# Editing a minibinder against a Streptomyces oxidase family protein

The target, a pyridoxamine 5'-phosphate oxidase family protein from an unclassified Streptomyces: MPTDDDRALQLLTSVPFGRVTTSMRAMPFVAPARHFVGADSVVLRMHKGLGYHRACGGSVVTYSADNFGSGERNLWSVQCTGTAQLTAPTPRETALFEAEPQPLQVDSEPFEPVYLRLVPQFVIVHTLDYAVERQVRHAASTII

The starting minibinder, 79 residues long: SSRAMNLLMRQLVRVASGLAGASPAKKAELQRRMLDVLREHPGFTDEQLYQRFAREHREVMGRPMDARVRKLAEGFFRG

Structure prediction before any mutation:
């Protein structure tokens, strides 16, 4: 549905990082990435080490992000599944990536960026909403 | 598409606001203004959007774009 796709992409724009999940010889691997949401795709910057980019290029992957560390009570998780291709960022994407510092090292290796472009074929949004139980107790305790 | 440009604009504003040290309120206001610009002026060129972004950023932040924000905006719109 277009509205669900729009919601998922908007949530992705609100956080800077996510995780790429892929299989390598039937083993699942998860790698961190910085992302930006483009016209019809999500562009990912990840570290070239350990060959994760080779497992992802030309393959179906899942990219996920969340607001779990935000301190918010209304938590969400987005999963975007689709084909990833090795790419170069566009000039606009390059400007966005270069505006912020990149890691110096990843797992004690010098950071070497590599870029993937994920075209979403399927998106899922999960929500976790927590009650504000102490607010009720606090309000009652102030009235006596 | 206008949908794609709205998403790109949200991300530009987020990065630019972070560089500027903007409060959440100022970030939200700049985003609102720039999404309004896209809605009200769907025919703006990239140069027109650059000039408008520079103006709205100045109005919201109370000062002109600093060097890092300017480099970002130039790369984003003029690259």
């Amino acid at each position: 549905m277009p509205t669900d796709d729009d919601r998922a992409l908007q949530l992705l724009t609100s956080v800077p990082f996510g995780r790429v999940t892929t299989s390598m010889r039937a083993m699942p691997f998860v790698a961190p990435a910085r992302h930006f949401v483009g016209a019809d795709s999500v562009v990912l910057r990840m570290h070239k080490g350990l060959g994760y980019h080779r497992a992802c290029g030309g393959s179906v992957v899942t990219y996920s992000a969340d607001n779990f560390g935000s301190g918010e009570r209304n938590l969400w998780s987005v999963q975007c599944t689709g084909t990833a291709q090795l790419t170069a960022p566009t000039p606009r994407e390059t400007a966005l990536f270069e505006a912020e510092p990149q890691p110096l090292q990843v797992d004690s290796e010098p950071f070497e960026p590599v870029y993937l472009r994920l075209v979403p074929q399927f998106v899922i949004v999960h929500t976790l909403d927590y009650a504000v139980e102490r607010q009720v107790r606090h309000a009652a305790s102030t009235i006596i | 598409s206008s949908r794609a440009m709205n998403l790109l604009m949200r991300q530009l504003v987020r990065v630019a606001s972070g560089l500027a040290g903007a409060s959440p309120a100022k970030k939200a206001e700049l985003q609102r203004r720039m999404l309004d610009v896209l809605r009200e002026h769907p025919g703006f060129t990239d140069e027109q959007l650059y000039q408008r972004f520079a103006r709205e950023h100045r109005e919201v932040m109370g000062r002109p774009m600093d060097a890092r924000v300017r480099k970002l905006a130039e790369g984003f719109f003029r690259g």

The site on the target combines helical residues (D6, L9, Q10, T13, S14, R92, A95, L96, A99), strand residues F36 and V37, and loop residues A39 and E100. The binder meets it mainly through helices 1 and 4, while D46 in its helix 3 forms a salt bridge with target R92.

All structures and outcomes here are computed predictions about the interface, not measurements. Each trial edits the working design, meaning the best binder so far, and is compared with it. Edits carry forward only where stated.

Trial 1. A4S and G18D alter helix 1, where A4 rests against target A39 and G18 has no steady partner. How do they affect the bound state? Prediction: It is greatly destabilised. The variant has no reliably modelled pose, and the effects of the added hydroxyl and the added charge cannot be separated.

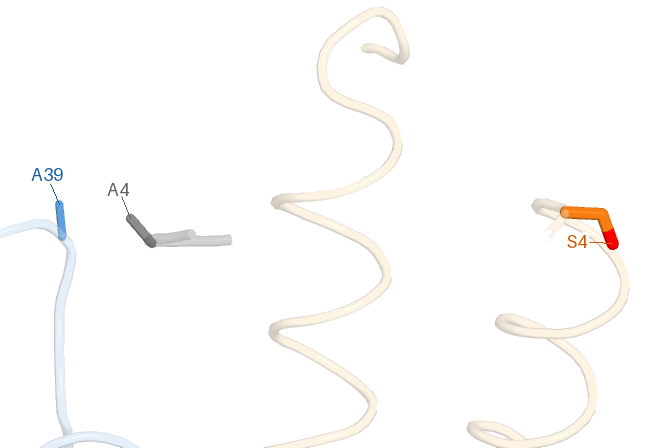
A4S overlaid on the earlier pose near target A39, with the old side chain gray, the new one orange and the target blue. Only one of the repeated predictions is pictured each time, with dashes for its possible hydrogen bonds; the text follows the consensus of the predictions, so the two can differ.

Trial 2. R3E, A4V and L12R fall in helix 1. R3 forms a salt bridge with target D6, A4 meets target A39, and L12 grazes target L96. Do they leave binding unchanged? Prediction: No, binding goes down sharply. No dependable pose emerges. Repulsion between binder E3 and target D6 is one plausible contributor.

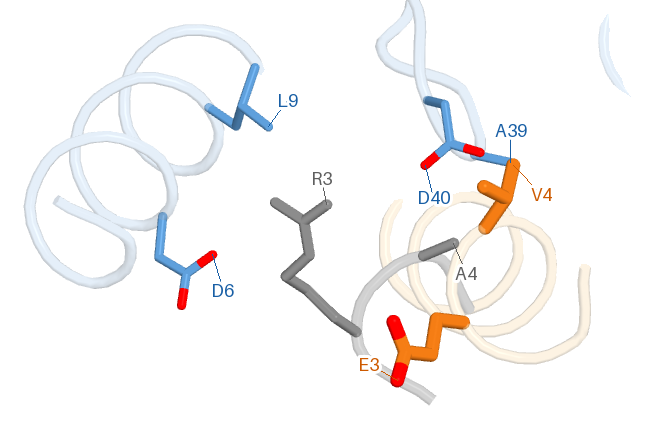
A4V and R3E overlaid near target D6, L9, A39 and D40.

Trial 3. L7W replaces a helix 1 leucine lying against target L9, Q10 and T13, and L72Y a helix 4 leucine against target A95, L96 and A99. Would they give a better binder? Prediction: No, a far worse one. Its placement is uncertain, perhaps because one or both rings are too bulky for a leucine's space.

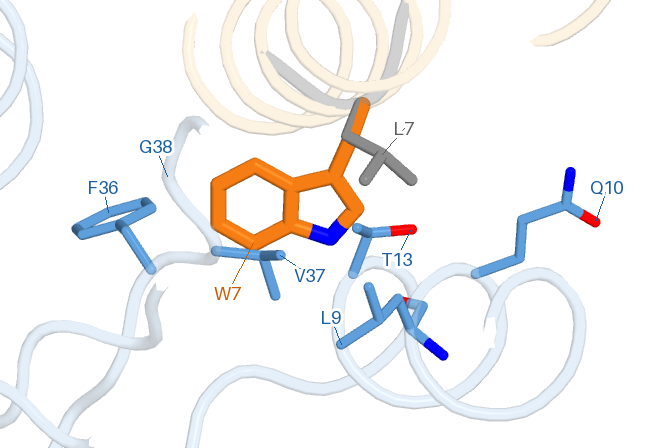
L7W overlaid near target L9, Q10 and T13.

Trial 4. L8K and L19E add charges to helix 1, where L8 brushes target V37, G38 and R92 and L19 contacts target A99. L72F enlarges the leucine on target A95, L96 and A99. Is the set affinity-enhancing or affinity-reducing? Prediction: Strongly reducing. The binder finds no convincing position. Charges near nonpolar surface, the larger ring, or both could be responsible.

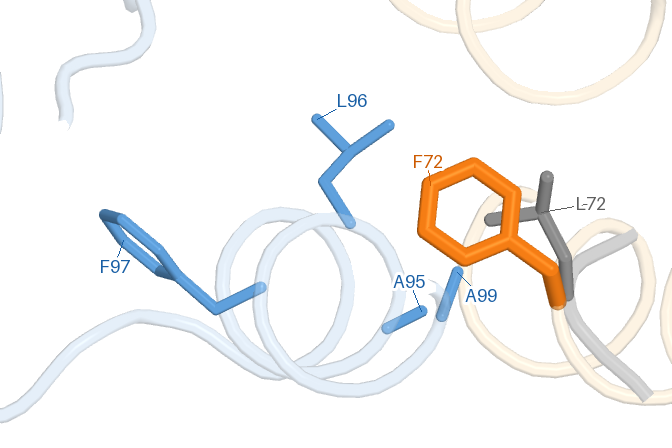
L72F overlaid near target A95, L96, F97 and A99.

Trial 5. G18D alone replaces the helix 1 glycine that lacks a steady target contact. True or false: binding changes very little. Prediction: False; binding improves, and G18D joins the working design. Binder R10 now leans on target Q10, but D18 sits near the like charge of target E100, so its own contacts do not explain the gain. Replacing a flexible glycine may steady the helix.

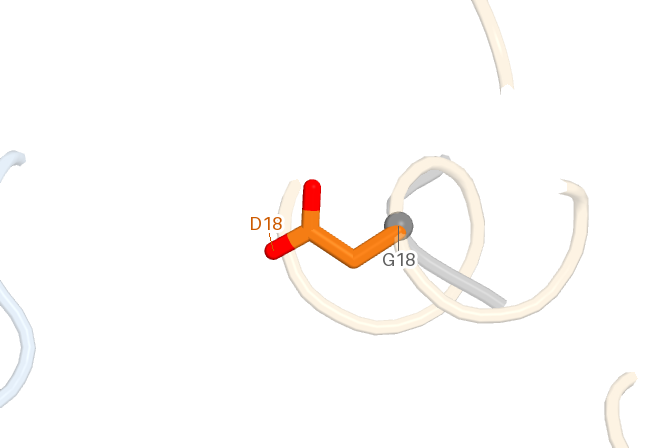
G18D, with no target residue close enough to draw.

Trial 6. Q11P replaces a helix 1 glutamine that nestles against target T13, F36 and V37 and hydrogen-bonds to the V37 backbone. L72F changes the contact with target A95, L96 and A99. What happens to the bound state? Prediction: It is severely destabilised. No clear pose remains. Proline cannot make that hydrogen bond and tends to disrupt helices, though L72F may also contribute.

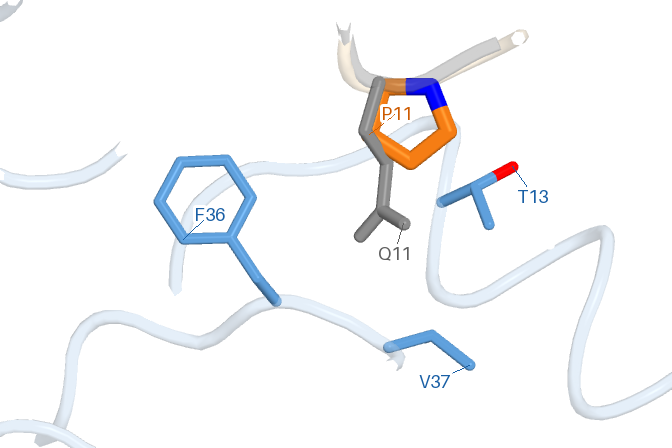
Q11P overlaid near target T13, F36 and V37.

Trial 7. In helix 1, A4S adds a hydroxyl beside target A39, and V15A trims a valine touching target F36, L96 and E100. Is binding unchanged? Prediction: No, binding goes up, and both edits are kept. S4 hydrogen-bonds to the target A39 backbone, A15 only skims target L96 and A99, and binder D18 is no longer close to target E100. The new bond or the eased repulsion may account for the gain, but neither edit is isolated.

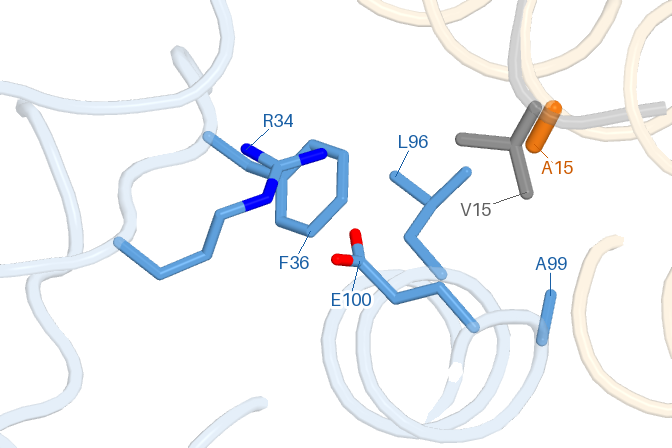
V15A beside target F36, L96, A99 and E100.

Trial 8. R10M replaces the helix 1 arginine resting on target Q10, and E47D shortens a helix 3 residue with no steady target contact. Would these make a better binder? Prediction: No, a roughly equivalent one. M10 still meets target Q10, and binder R14 gains a hydrogen bond to the target T13 backbone. The contact at position 10 apparently needs no charge.

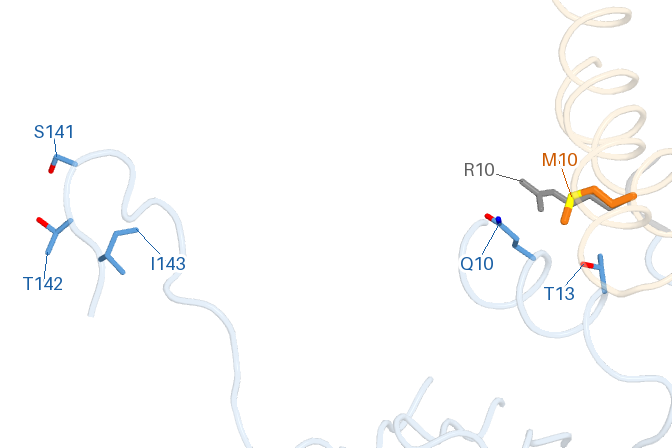
R10M beside target Q10 and T13.

Trial 9. Q11F replaces the glutamine that touches target T13 and F36 and bonds to the V37 backbone. L19H changes a leucine now only grazing target A99. Should they enhance or reduce affinity? Prediction: Reduce it greatly. The complex has no trustworthy arrangement. Phenylalanine, like proline, lacks glutamine's hydrogen-bonding amide, a possible cause, although L19H clouds the comparison.

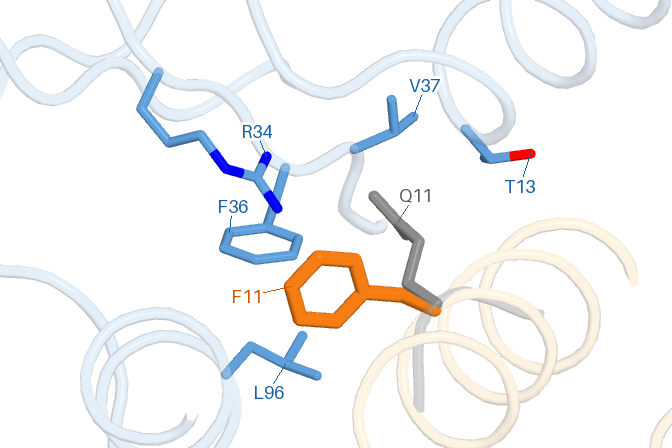
Q11F overlaid near target T13, F36 and V37.

Trial 10. M5Q and R14M alter helix 1, where M5 lies against target R92 and R14 touches target S14 and hydrogen-bonds to its backbone. True or false: binding hardly changes. Prediction: False; binding deteriorates greatly. Q5 loses steady contact, M14 touches target S14 without the bond, and binder R10 leaves target Q10. These losses seem to outweigh a new salt bridge from binder R3 to target D40.

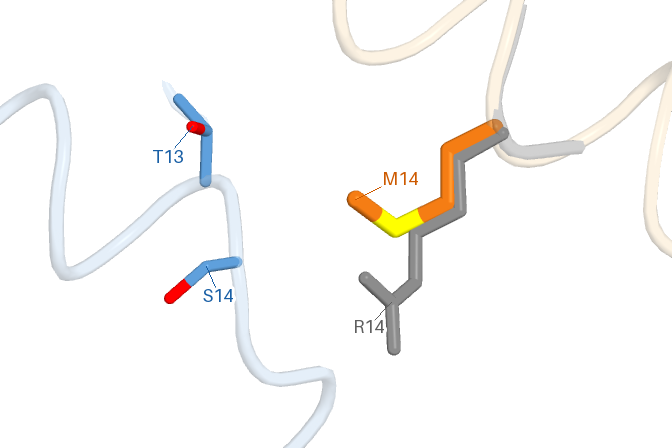
R14M beside target T13 and S14.

Trial 11. G75Y puts a ring on helix 4, where glycine lightly touches target P91, R92 and A95. How does the bound state respond? Prediction: It is greatly destabilised. Y75 presses on target T94 and A95, while binder L72 loses target L96. The added bulk probably props the helix away from its nonpolar patch.

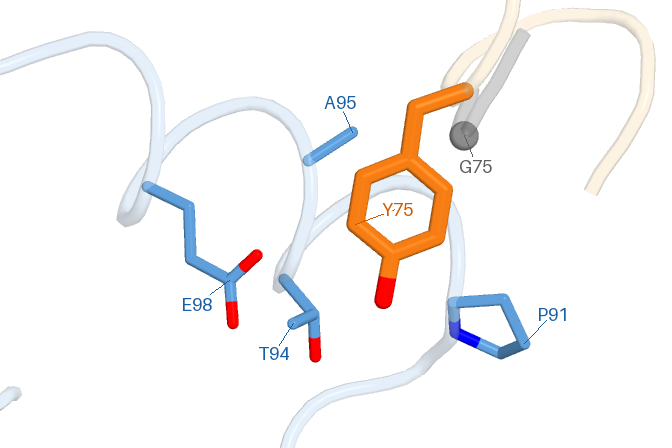
G75Y beside target P91, T94, A95 and E98.

Trial 12. R10M changes the contact with target Q10, E56Y a helix 3 residue with no steady target partner, and G79S the terminal glycine brushing target P91. Does binding stay the same? Prediction: No, it drops steeply. No reliable pose is found, and the old contacts offer little explanation.

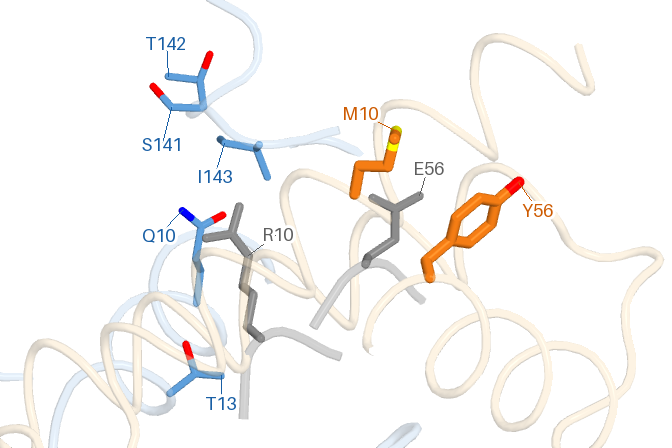
R10M and E56Y overlaid on the earlier pose, with target Q10 and T13.

Trial 13. M5L, L12S and G79L replace a methionine resting on target R92, a leucine grazing target L96 and a glycine grazing target P91. Would this be a better binder? Prediction: No, a much worse one. Its position on the target is unresolved. Serine might weaken the nonpolar face of helix 1, but any of the edits could matter.

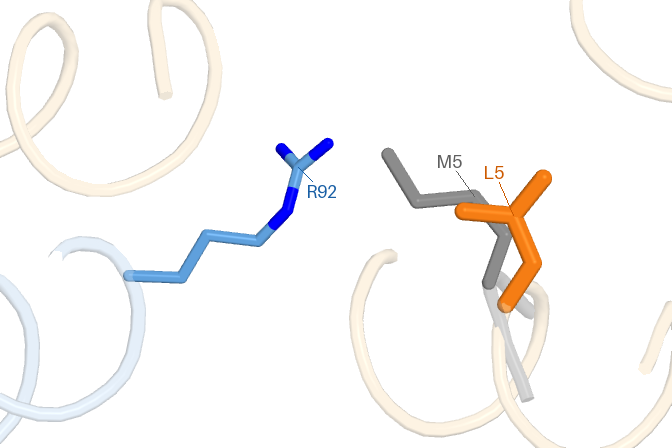
M5L overlaid near target R92.

Trial 14. S4D and R14E replace residues that hydrogen-bond to the backbones of target A39 and S14, respectively, and L19P a leucine skimming target A99. Are they affinity-enhancing or affinity-reducing? Prediction: Strongly reducing. The binder cannot be placed with confidence. New acids may be repelled by target D6 and E100, and proline may distort helix 1.

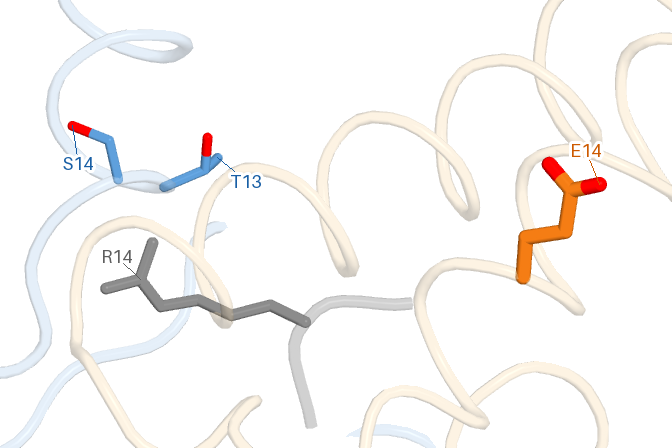
R14E overlaid near target T13 and S14.

Trial 15. M65P changes a binder loop residue with no steady target contact. True or false: binding changes very little. Prediction: False; binding deteriorates. P65 makes no steady contact either, and binder L7 gains target V37. These contacts do not explain the loss; proline may reshape the loop leading to helix 4.

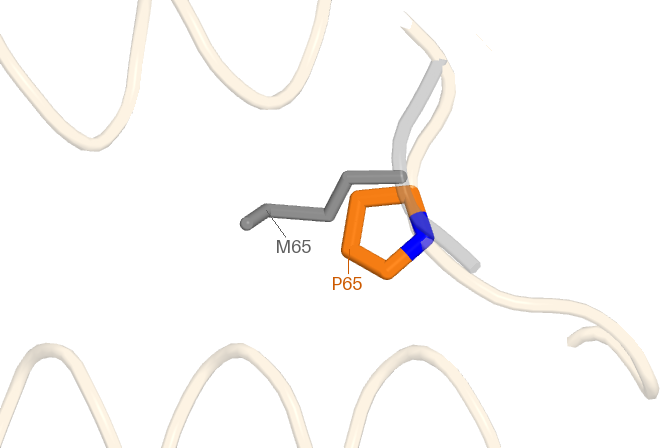
M65P, with no target residue close enough to draw.

Trial 16. R10M alone replaces the arginine lying on target Q10. What is its impact on the bound state? Prediction: The bound state is essentially unaltered. M10 keeps the contact, and the hydrogen bond from binder R14 moves along the target backbone from S14 to T13. This suggests that the loss in trial 12 involves the other edits or their combination.

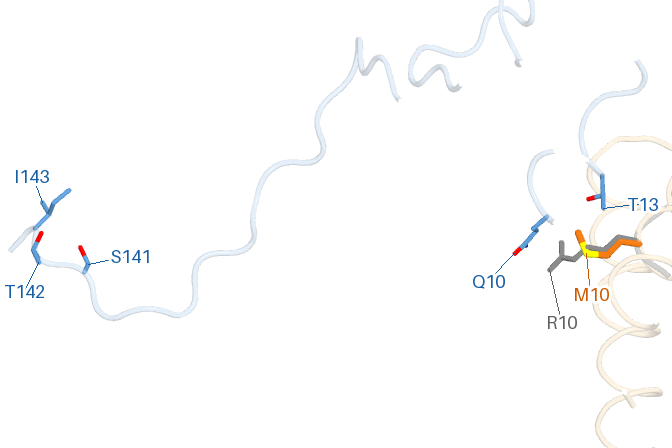
R10M beside target Q10 and T13.

Trial 17. R3N replaces the arginine salt-bridged to target D6, and G75N the glycine skimming target P91, R92 and A95. Do they leave binding unchanged? Prediction: No, binding goes down. N3 only brushes target D6, N75 rests on target A95, and binder L7 gains target V37. The missing salt bridge and crowding at position 75 are both plausible causes.

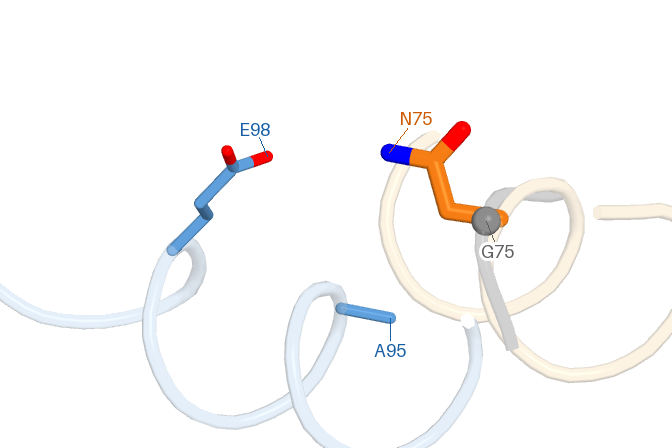
G75N beside target A95 and E98.

Trial 18. A15V restores valine where alanine grazes target L96 and A99. A20S changes a helix 1 residue without steady target contact, and G79S the glycine brushing target P91. Would they give a better binder? Prediction: Yes, a better one, and all three are kept. V15 sits against target F36, A99 and E100, S20 has no steady partner, and S79 lightly touches target P91 and R92. Binder R10 gains target T13, and binder R14 trades its backbone bond at target S14 for bonds at target T13 and V15. Fuller packing may seat helix 1 better, though no single edit can take the credit.

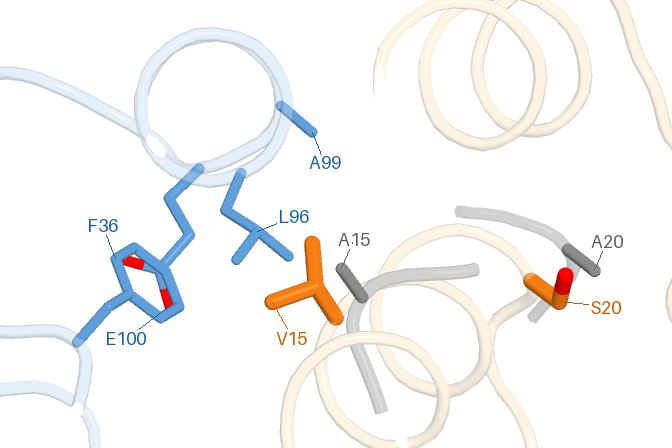
A15V and A20S, with target F36, L96, A99 and E100.

Trial 19. L72M replaces the helix 4 leucine on target A95, L96 and A99. Is it expected to enhance or reduce affinity? Prediction: Neither, so leucine stays. M72 keeps target L96 and A99, suggesting that a flexible nonpolar chain of similar size serves about as well.

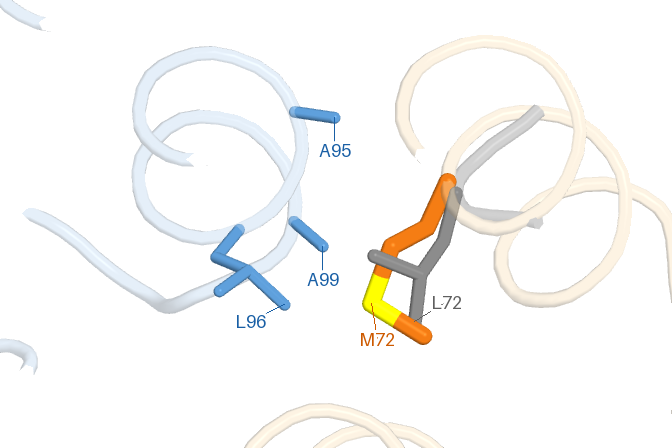
L72M beside target A95, L96 and A99.

The best design overall carries A4S, G18D, A20S and G79S, and is predicted to bind far better than the start: SSRSMNLLMRQLVRVASDLSGASPAKKAELQRRMLDVLREHPGFTDEQLYQRFAREHREVMGRPMDARVRKLAEGFFRS

It differs from the poorly faring variant of trial 1 only by A20S and G79S. Their sparse contacts do not explain that gap, a warning that an edit's predicted effect can depend on the surrounding sequence.

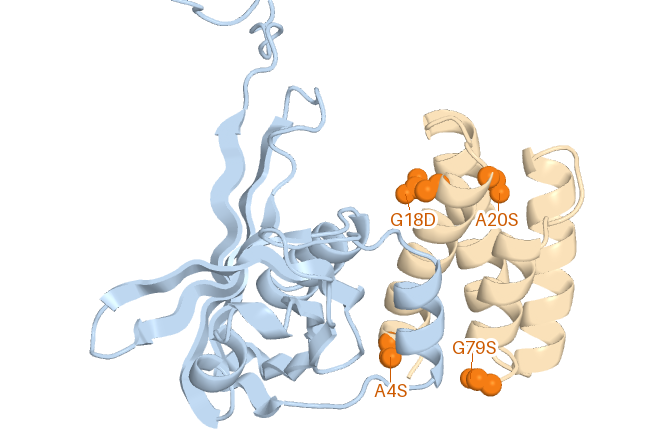
The final complex, with the target pale blue, the binder pale orange and side chains that differ from the start as orange spheres.

The predictions favor a binder whose helix 1 combines modest nonpolar side chains with hydrogen bonds to the target backbone. Binder L7 covers target L9, Q10 and T13, and binder V15 covers target F36, A99 and E100, although alanine also serves there in one setting. Binder Q11 bonds to the backbone of target V37, and binder R14 to that of target T13 and V15. Binder R3, R14 and D46 supply opposite charges for target D6, E100 and R92, respectively, while position 10 accepts arginine or methionine.

On helix 4, the predictions favor leucine or methionine at 72 and glycine at 75, alongside the unedited F76, which lies against target R92 and L96. They disfavor bulk at binder position 75 and proline at 65. With less certainty, because those edits come in groups, they also disfavor aromatic rings at 7, 11 or 72, prolines in helix 1, and giving up the arginines at 3 and 14.